Student: Which surface of the target does the binder cover?

Tutor: A helical face and the adjoining strands of an ABM domain-containing protein from Microbacteriaceae. The binder is a nanobody, numbered sequentially rather than by an antibody scheme. Every structure and effect on binding here is computed, not measured.

Student: The target reads: MGGAPLIAKMVLLTVRDDRRNELLALLEATRVASTREPGTLQWQLHDDSDDPTTLALYESFLNENAVEEHDRSAAAIALVAAFDDCLAAPPIVHLLHTRQTGT

The starting nanobody reads: QVQLVESGGGLVQAGGSLRLSCAASGSIAGIEIMGWYRQAPGKERELVAAITVRSSDAYYADSVKGRFTISRDNAKNTVYLQMNSLKPEDTAVYYCAAIDFRILKAYWGQGTQVTVSS

Predicted structure:
């Protein structure tokens, strides 16, 4: 299993004002769950500096098995299940492989 | 477009069994997780069981472990929930769910009522 590039996801979420606090609670629960997942290397939520309706999520994972472990967690499932009610538009998702660079 | 159709709900005495089915159709190639949620009156919807499509790994809420079993048909269009040793607190509307994590989209069935009488 060695040698595979790291996997990342960049996610843009356009959040409904009246559901923002509910969505933030679900995002925080997923962030907490990710801290217990050895293969989830980063899970970072960002506010957009210019657009208060936009949140950006950056995730990185050791490999495909790590992605599956994260995605099958109860917190991740609950988060995605809430998107239809909490988002003003479908999420924008980019699946990425970390570019290999020097140390 | 994914459609989920649940069946198998009904009225059963405590200690009894029911088997729920969920048939999936449409653009199902991207579905990675299928599972069952339930919602009792006045309560929030809760995860009951989930199964991964690729590896068929099953996950259960603590309240149903040992009593419920989730499985998939080999044709990969239908998931089942075998519910044994039913208790009145299992009474709820049970919803099938399917999740595509590539686009972060969840799909829901219409729900099927399970009622467990004492």
């Amino acid at each position: 299993m060695g040698g595979a590039p790291l996997i990342a996801k960049m996610v843009l979420l356009t959040v409904r004002d009246d559901r923002r606090n509910e969505l933030l609670a679900l995002l925080e629960a997923t962030r907490v769950a990710s801290t217990r997942e050895p293969g989830t290397l980063q899970w970072q939520l960002h506010d957009d500096s210019d657009d208060p309706t936009t949140l950006a999520l950056y995730e990185s994972f050791l490999n495909e098995n790590a992605v599956e472990e994260h995605d099958r967690s109860a917190a991740a499932i609950a988060l995605v299940a809430a998107f239809d009610d909490c988002l003003a538009a479908p999420p924008i998702v980019h699946l990425l492989h970390t570019r290999q660079t020097g140390t | 477009q994914v459609q989920l159709v649940e069946s198998g709900g009904g009225l059963v005495q405590a200690g009894g069994s029911l088997r729920l089915s969920c048939a999936a159709s449409g653009s199902i190639a991207g579905i990675e997780i299928m599972g069952w949620y339930r919602q009792a009156p006045g309560k929030e919807r809760e995860l009951v069981a989930a199964i991964t499509v690729r590896s068929s790994d099953a996950y259960y809420a603590d309240s149903v472990k040992g009593r419920f079993t989730i499985s998939r048909d080999n044709a990969k269009n239908t998931v089942y929930l075998q519910m044994n040793s039913l208790k009145p607190e299992d009474t709820a509307v049970y919803y099938c769910a399917a999740i595509d994590f590539r686009i972060l989209k969840a799909y829901w069935g219409q729900g099927t009522q399970v009622t467990v009488s004492s």

What happens with binder Ile33 to Leu, Ser55 to Ala and Ile103 to Met? Ile33 in CDR1 rests on target Arg72, Ser55 in CDR2 hydrogen-bonds to target Glu68, and Ile103 in CDR3 grazes the target.

Tutor: The design ranks far lower than the start, with no reliable pose. Alanine cannot keep the serine's hydrogen bond, but any of these edits could be responsible.

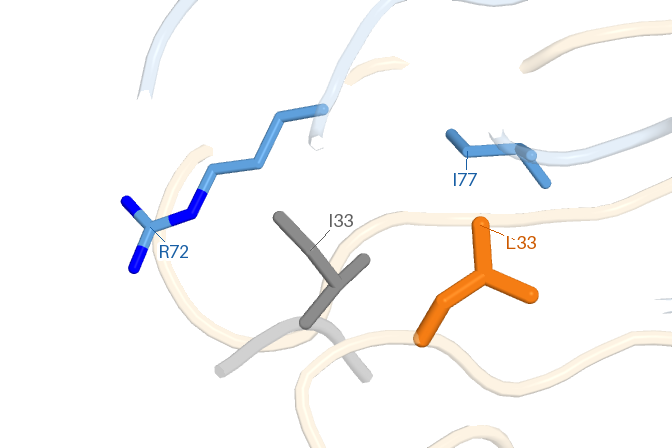
Ile33 to Leu near target Arg72 and Ile77, with the old side chain gray, the new orange and target residues blue. The close-ups each come from a single predicted structure, whose polar contacts are dashed; the text counts only contacts that most of the models share.

Student: And Leu104 to Asp alone? This CDR3 leucine lies against target Val11, Val80, Phe83, Pro91 and Val93.

Tutor: It ranks higher and becomes the running best. Asp104 keeps some packing and forms a salt bridge with target Lys9, which also gains a hydrogen bond to the binder's Phe101 backbone. Engaging that lysine probably outweighs the lost hydrophobic contact.

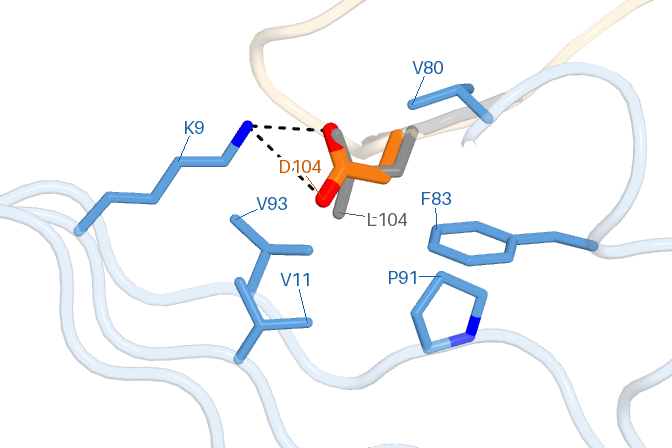
Leu104 to Asp beside target Lys9, Val80 and Phe83.

Student: What about Ile33 to Leu, Tyr59 to Phe and Phe101 to Gln? The first two touch target Arg72, while Phe101 covers target Asp71, Ala76, Ile77 and Val80.

Tutor: That ranks far lower and yields no trustworthy pose. Glutamine may cover this largely nonpolar patch poorly.

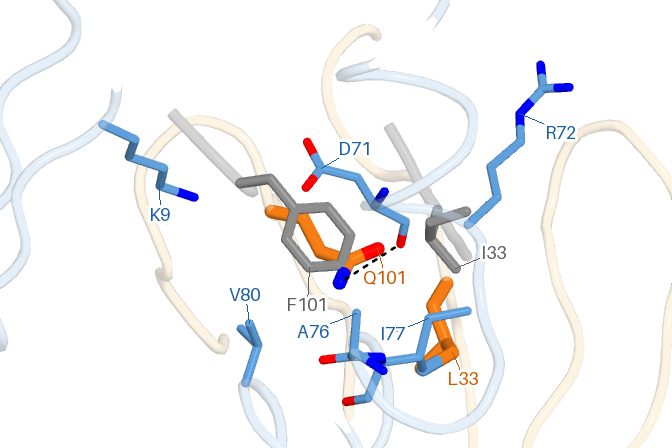
Phe101 to Gln and Ile33 to Leu near target Asp71, Arg72 and Ile77.

Student: Suppose Ala29 goes to Phe, Phe101 to Arg and Asp104 back to Leu. Ala29 has no steady contact, Phe101 covers the helical face and Asp104 pairs with target Lys9.

Tutor: The design ranks lower. Arg101 pairs with target Asp71 but leaves the nonpolar patch, and Phe29 finds no partner. Leu104 regains its packing, but the salt bridges to target Lys9 and Asp84 vanish, which likely contributes.

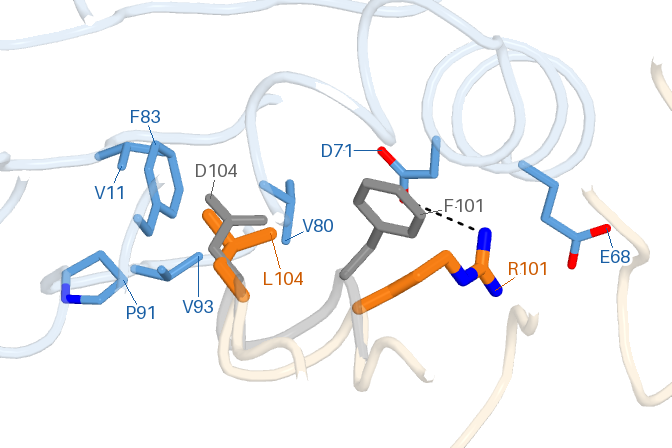
Asp104 to Leu and Phe101 to Arg near target Asp71, Val80 and Phe83.

Student: How does Asp104 to Pro fare? Besides reaching Lys9, the aspartate touches target Val80, Phe83 and Val93.

Tutor: It ranks far lower, without a dependable pose. Proline cannot pair with lysine and restricts the backbone, so it may distort CDR3.

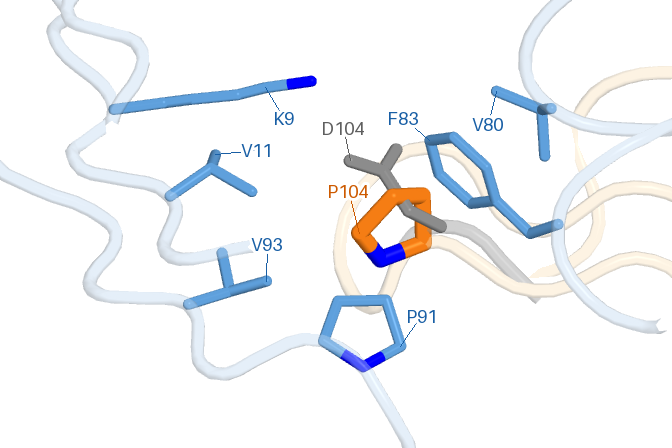
Asp104 to Pro near target Lys9, Val80 and Phe83.

Student: Take Ile33 to Leu with Phe101 to Asn. Both old residues touch target Ile77.

Tutor: This ranks far lower, and its placement is uncertain. Small, polar asparagine seems a poor substitute for the ring, though Leu33 could also be responsible.

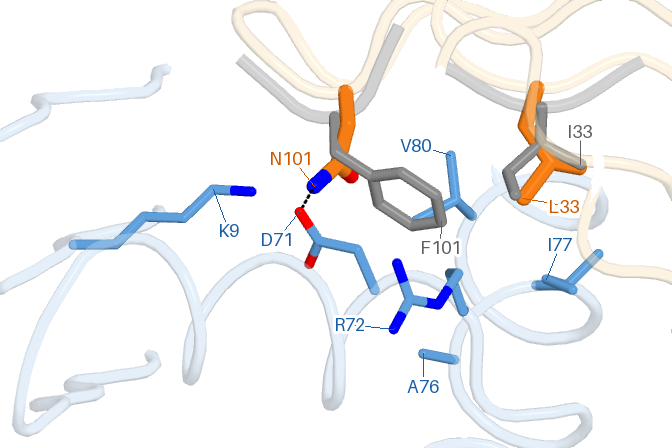
Phe101 to Asn and Ile33 to Leu near target Arg72, Ile77 and Val80.

Student: What of Arg102 to Phe, Asp104 to Gly and Lys105 to Phe? These CDR3 residues meet target Leu95, Lys9 and Asp84, respectively.

Tutor: The result ranks far lower, with no convincing pose. Removing the side chains behind two salt bridges is a plausible cause.

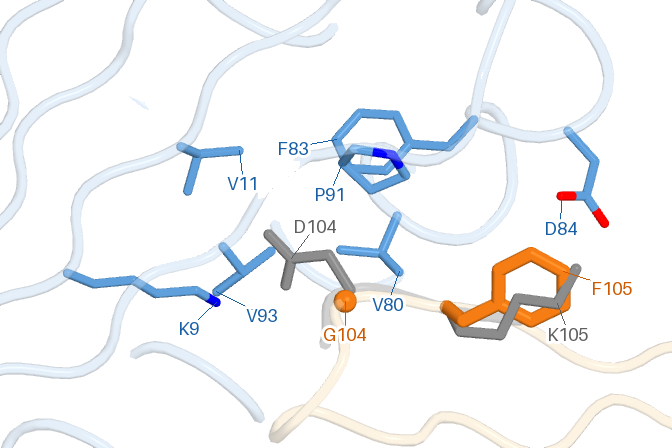
Asp104 to Gly and Lys105 to Phe, overlaid on the earlier pose, near target Lys9 and Asp84.

Student: And Ala50 to Asp with Phe101 to Leu? Ala50 in CDR2 brushes target Ile77, which Phe101 also covers.

Tutor: They rank far lower, leaving the pose unresolved. Aspartate may bury a charge beside Ile77, and leucine offers less surface than a ring.

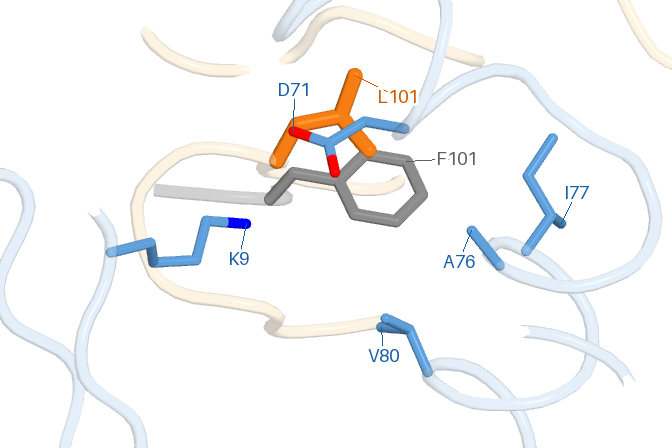
Phe101 to Leu near target Ala76, Ile77 and Val80.

Student: Consider Asp57 to Glu, Tyr59 to Phe and Phe101 to Arg. Asp57 forms a salt bridge with target Arg72, Tyr59 leans on that arginine, and Phe101 covers the nonpolar patch.

Tutor: The design ranks far lower. Phe59 keeps its contact, but Glu57 loses the bridge, suggesting that length matters as well as charge. Arg101 pairs with target Asp71 yet sits near positive Lys9, and binder Ile99 leaves target Val80.

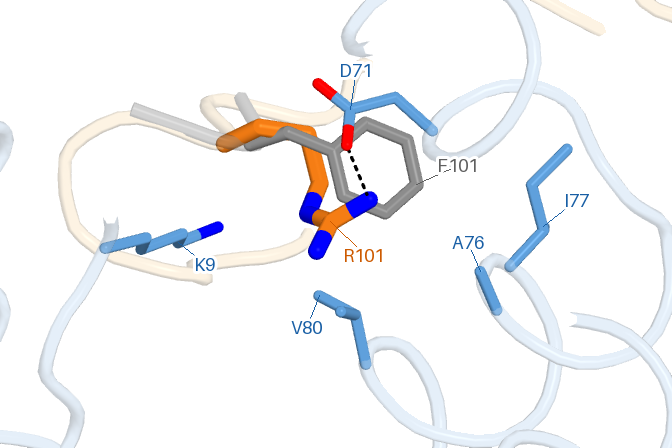
Phe101 to Arg near target Lys9 and Asp71.

Student: What about Ile103 to Leu and Asp104 to Ser? Ile103 skims target Pro91 and Val93, and Asp104 pairs with Lys9.

Tutor: This ranks far lower, with no credible pose. Short, uncharged serine probably cannot hold the lysine as aspartate does.

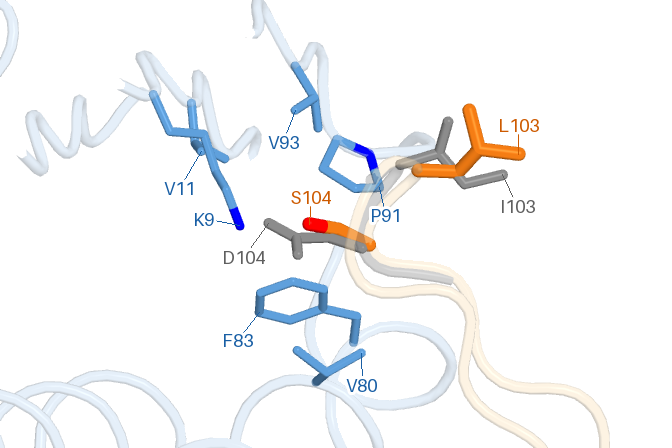
Asp104 to Ser and Ile103 to Leu near target Lys9, Pro91 and Val93.

Student: Now Phe101 to Tyr and Ala106 to Met? Phe101 lies over target Asp71 and Val80, while Ala106 only grazes Val80, Ala81 and Asp84.

Tutor: Ranking higher, this becomes the running best. Tyr101 keeps a ring against Val80 and hydrogen-bonds to the Asp71 backbone. Met106 settles on Ala81 as binder Trp108 loses that contact, and binder Arg54 gains a hydrogen bond to target Asn65. Either edit could explain the gain.

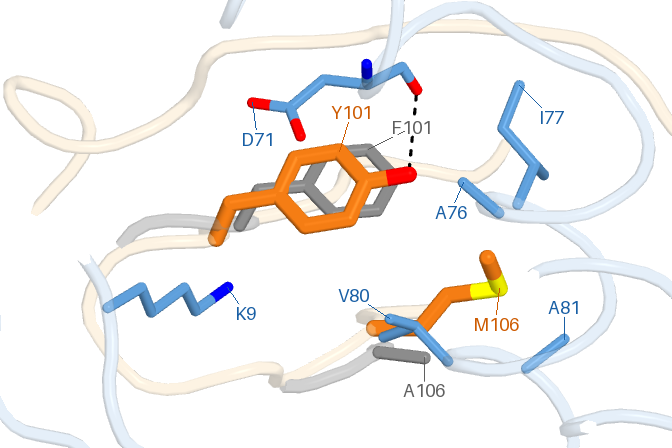
Phe101 to Tyr and Ala106 to Met near target Asp71, Val80 and Ala81.

Student: How about Thr52 to His, Tyr101 to Leu and Ile103 to Phe? Thr52 hydrogen-bonds to target Glu68, Tyr101 to Asp71, and Ile103 makes little contact.

Tutor: They rank far lower, and no firm pose emerges. Leucine gives up both ring and hydroxyl, while the other replacements may crowd the interface.

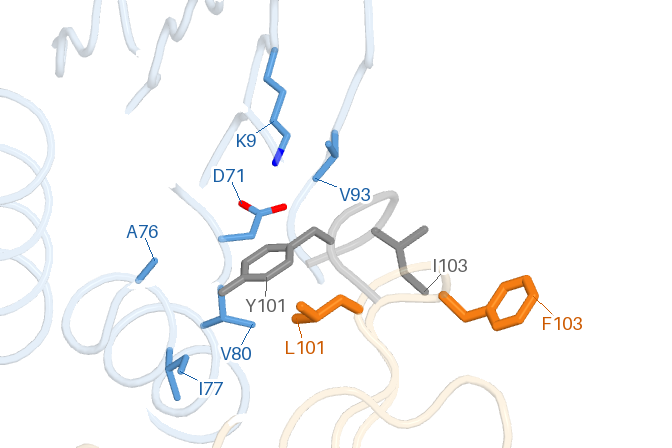
Tyr101 to Leu and Ile103 to Phe near target Asp71, Val80 and Val93.

Student: And Ile99 to Met, Tyr101 to Phe and Arg102 to Leu? They touch target Ile77, Asp71 and Leu95, respectively.

Tutor: That ranks far lower, with the pose in doubt. Phe101 served in earlier designs, so suspicion falls more on its neighbours.

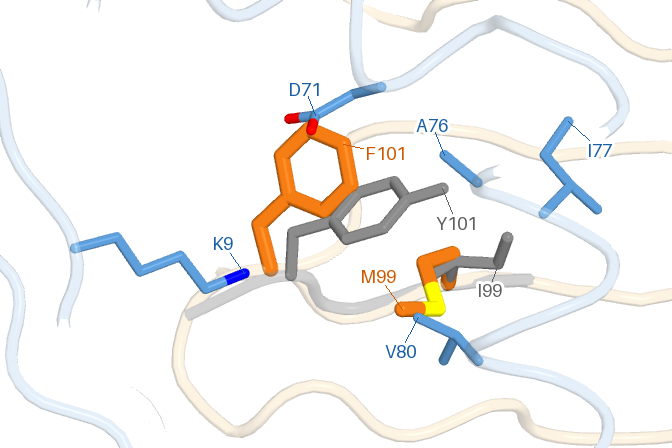
Tyr101 to Phe and Ile99 to Met, overlaid on the earlier pose, near target Asp71 and Ile77.

Student: In CDR2, what of Arg54 to His, Ser55 to Tyr and Tyr59 to Trp? The first two bond to target Glu68, and Tyr59 now rests on Ala74.

Tutor: The design ranks far lower and lacks a reliable pose. Disrupting the polar network around Glu68 could account for it.

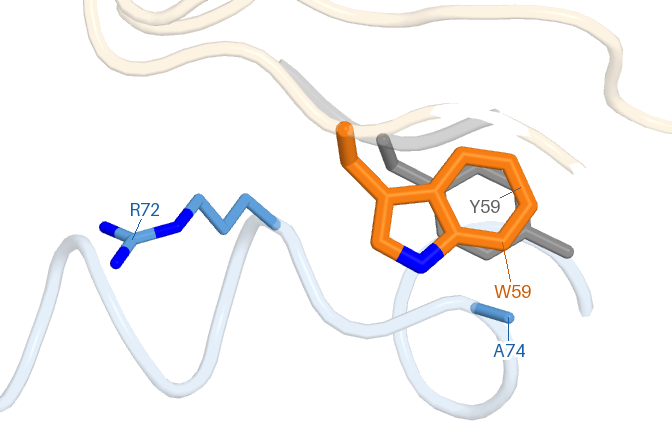
Tyr59 to Trp near target Arg72 and Ala74.

Student: Suppose Ile99 goes to Tyr, Tyr101 to Glu and Met106 to Val. They lie against target Ile77, Asp71 and Ala81, respectively.

Tutor: This ranks far lower, with no settled pose. Glutamate would put negative charge near Asp71, one possible reason.

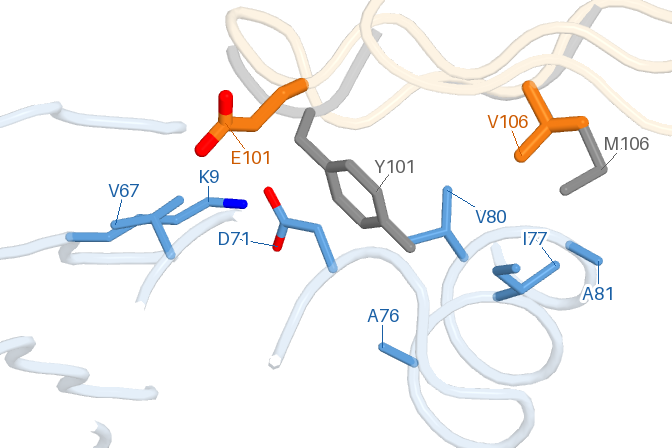
Tyr101 to Glu and Met106 to Val, overlaid on the earlier pose, near target Asp71 and Ala81.

Student: What about Ile33 to Val, Ser56 to Asp and Asp104 to Tyr? Ile33 touches target Arg72, Ser56 has no steady partner, and Asp104 pairs with Lys9.

Tutor: It ranks higher and takes over as the running best. Tyr104 hydrogen-bonds to target Lys9 and Glu59 while covering the leucine's old hydrophobic patch. Val33 adds contact with target Asp71, and Asp56 stays free. Binder Thr52 and the Tyr101 backbone each lose a hydrogen bond. Tyrosine plausibly combines the advantages of leucine and aspartate, though its effect is not isolated.

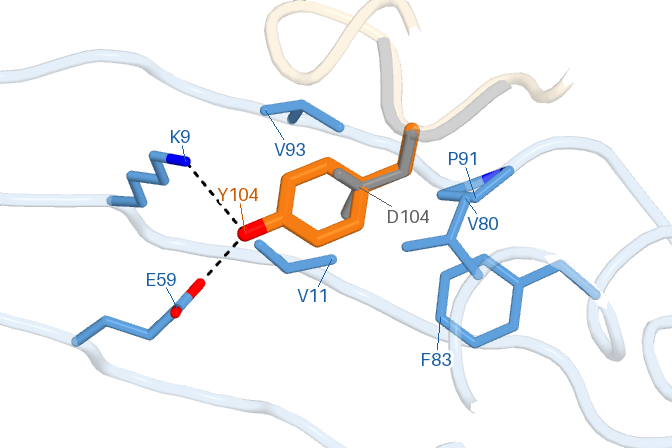
Asp104 to Tyr near target Lys9, Val11, Glu59 and Phe83.

Student: And Ala29 to Tyr, Tyr59 to Trp and Asp100 to Asn? Only Tyr59 has a steady contact, with target Ala74.

Tutor: The running best changes, as this ranks higher. Trp59 spans target Arg72 and Ala74, so its broader ring may help. Tyr29 and Asn100 make no steady contact, leaving any contribution from them unexplained.

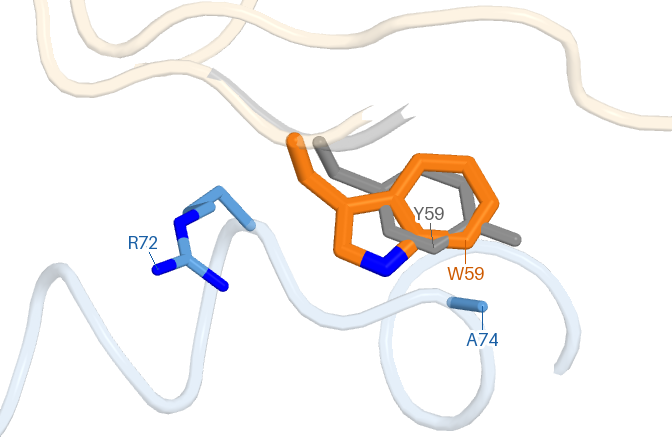
Tyr59 to Trp beside target Arg72 and Ala74.

Student: What of Ala58 to Asp, Tyr101 to Phe and Tyr104 to Pro? Ala58 brushes target Arg72, Tyr101 bonds to Asp71, and Tyr104 to Lys9 and Glu59.

Tutor: They rank far lower. Asp58 still only brushes Arg72. Phe101 and Pro104 make nonpolar contacts, but the tyrosines' hydrogen bonds are gone, as is the salt bridge from binder Arg54 to target Glu64. Those losses probably matter.

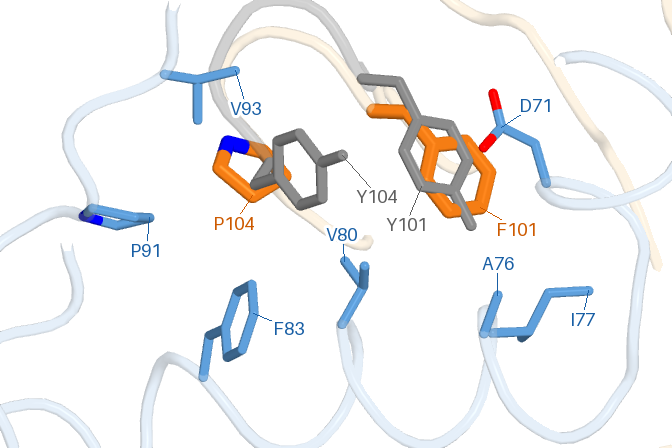
Tyr104 to Pro and Tyr101 to Phe near target Asp71, Val80 and Phe83.

Student: Which design is best overall?

Tutor: The one carrying Tyr29, Val33, Asp56, Trp59, Asn100, Tyr101, Tyr104 and Met106. It ranks far higher than the start, with a confidently predicted interface.

Its sequence is: QVQLVESGGGLVQAGGSLRLSCAASGSIYGIEVMGWYRQAPGKERELVAAITVRSDDAWYADSVKGRFTISRDNAKNTVYLQMNSLKPEDTAVYYCAAINYRIYKMYWGQGTQVTVSS

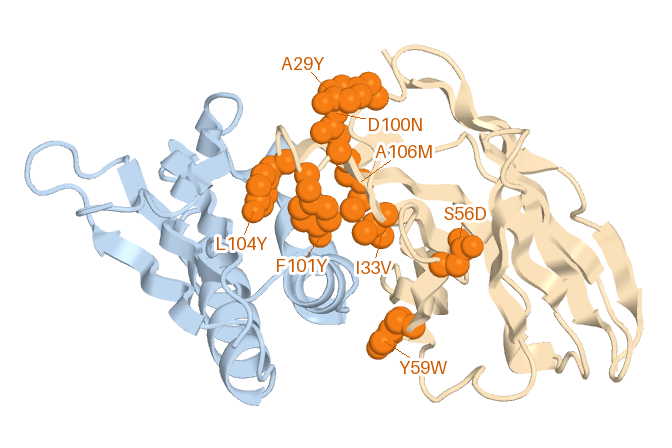
The final complex, with the target pale blue, the binder pale orange and side chains that differ from the start as orange spheres.

Student: So what does this target want from a binder?

Tutor: The predictions favor a side chain at binder position 104 that engages target Lys9, with tyrosine also covering Val11, Val80 and Phe83. At 101 they favor an aromatic ring over target Asp71 and Val80.

The best design also keeps binder Arg54 and Ser55 on target Glu68, Asp57 and Trp59 on Arg72, and Lys105 on Asp84, with nonpolar Ile99 and Met106 against the helical face.

The predictions argue against proline at 104. Designs with glycine or serine there, leucine at 33 or a nonaromatic residue at 101 also rank lower, although those edits always come with others.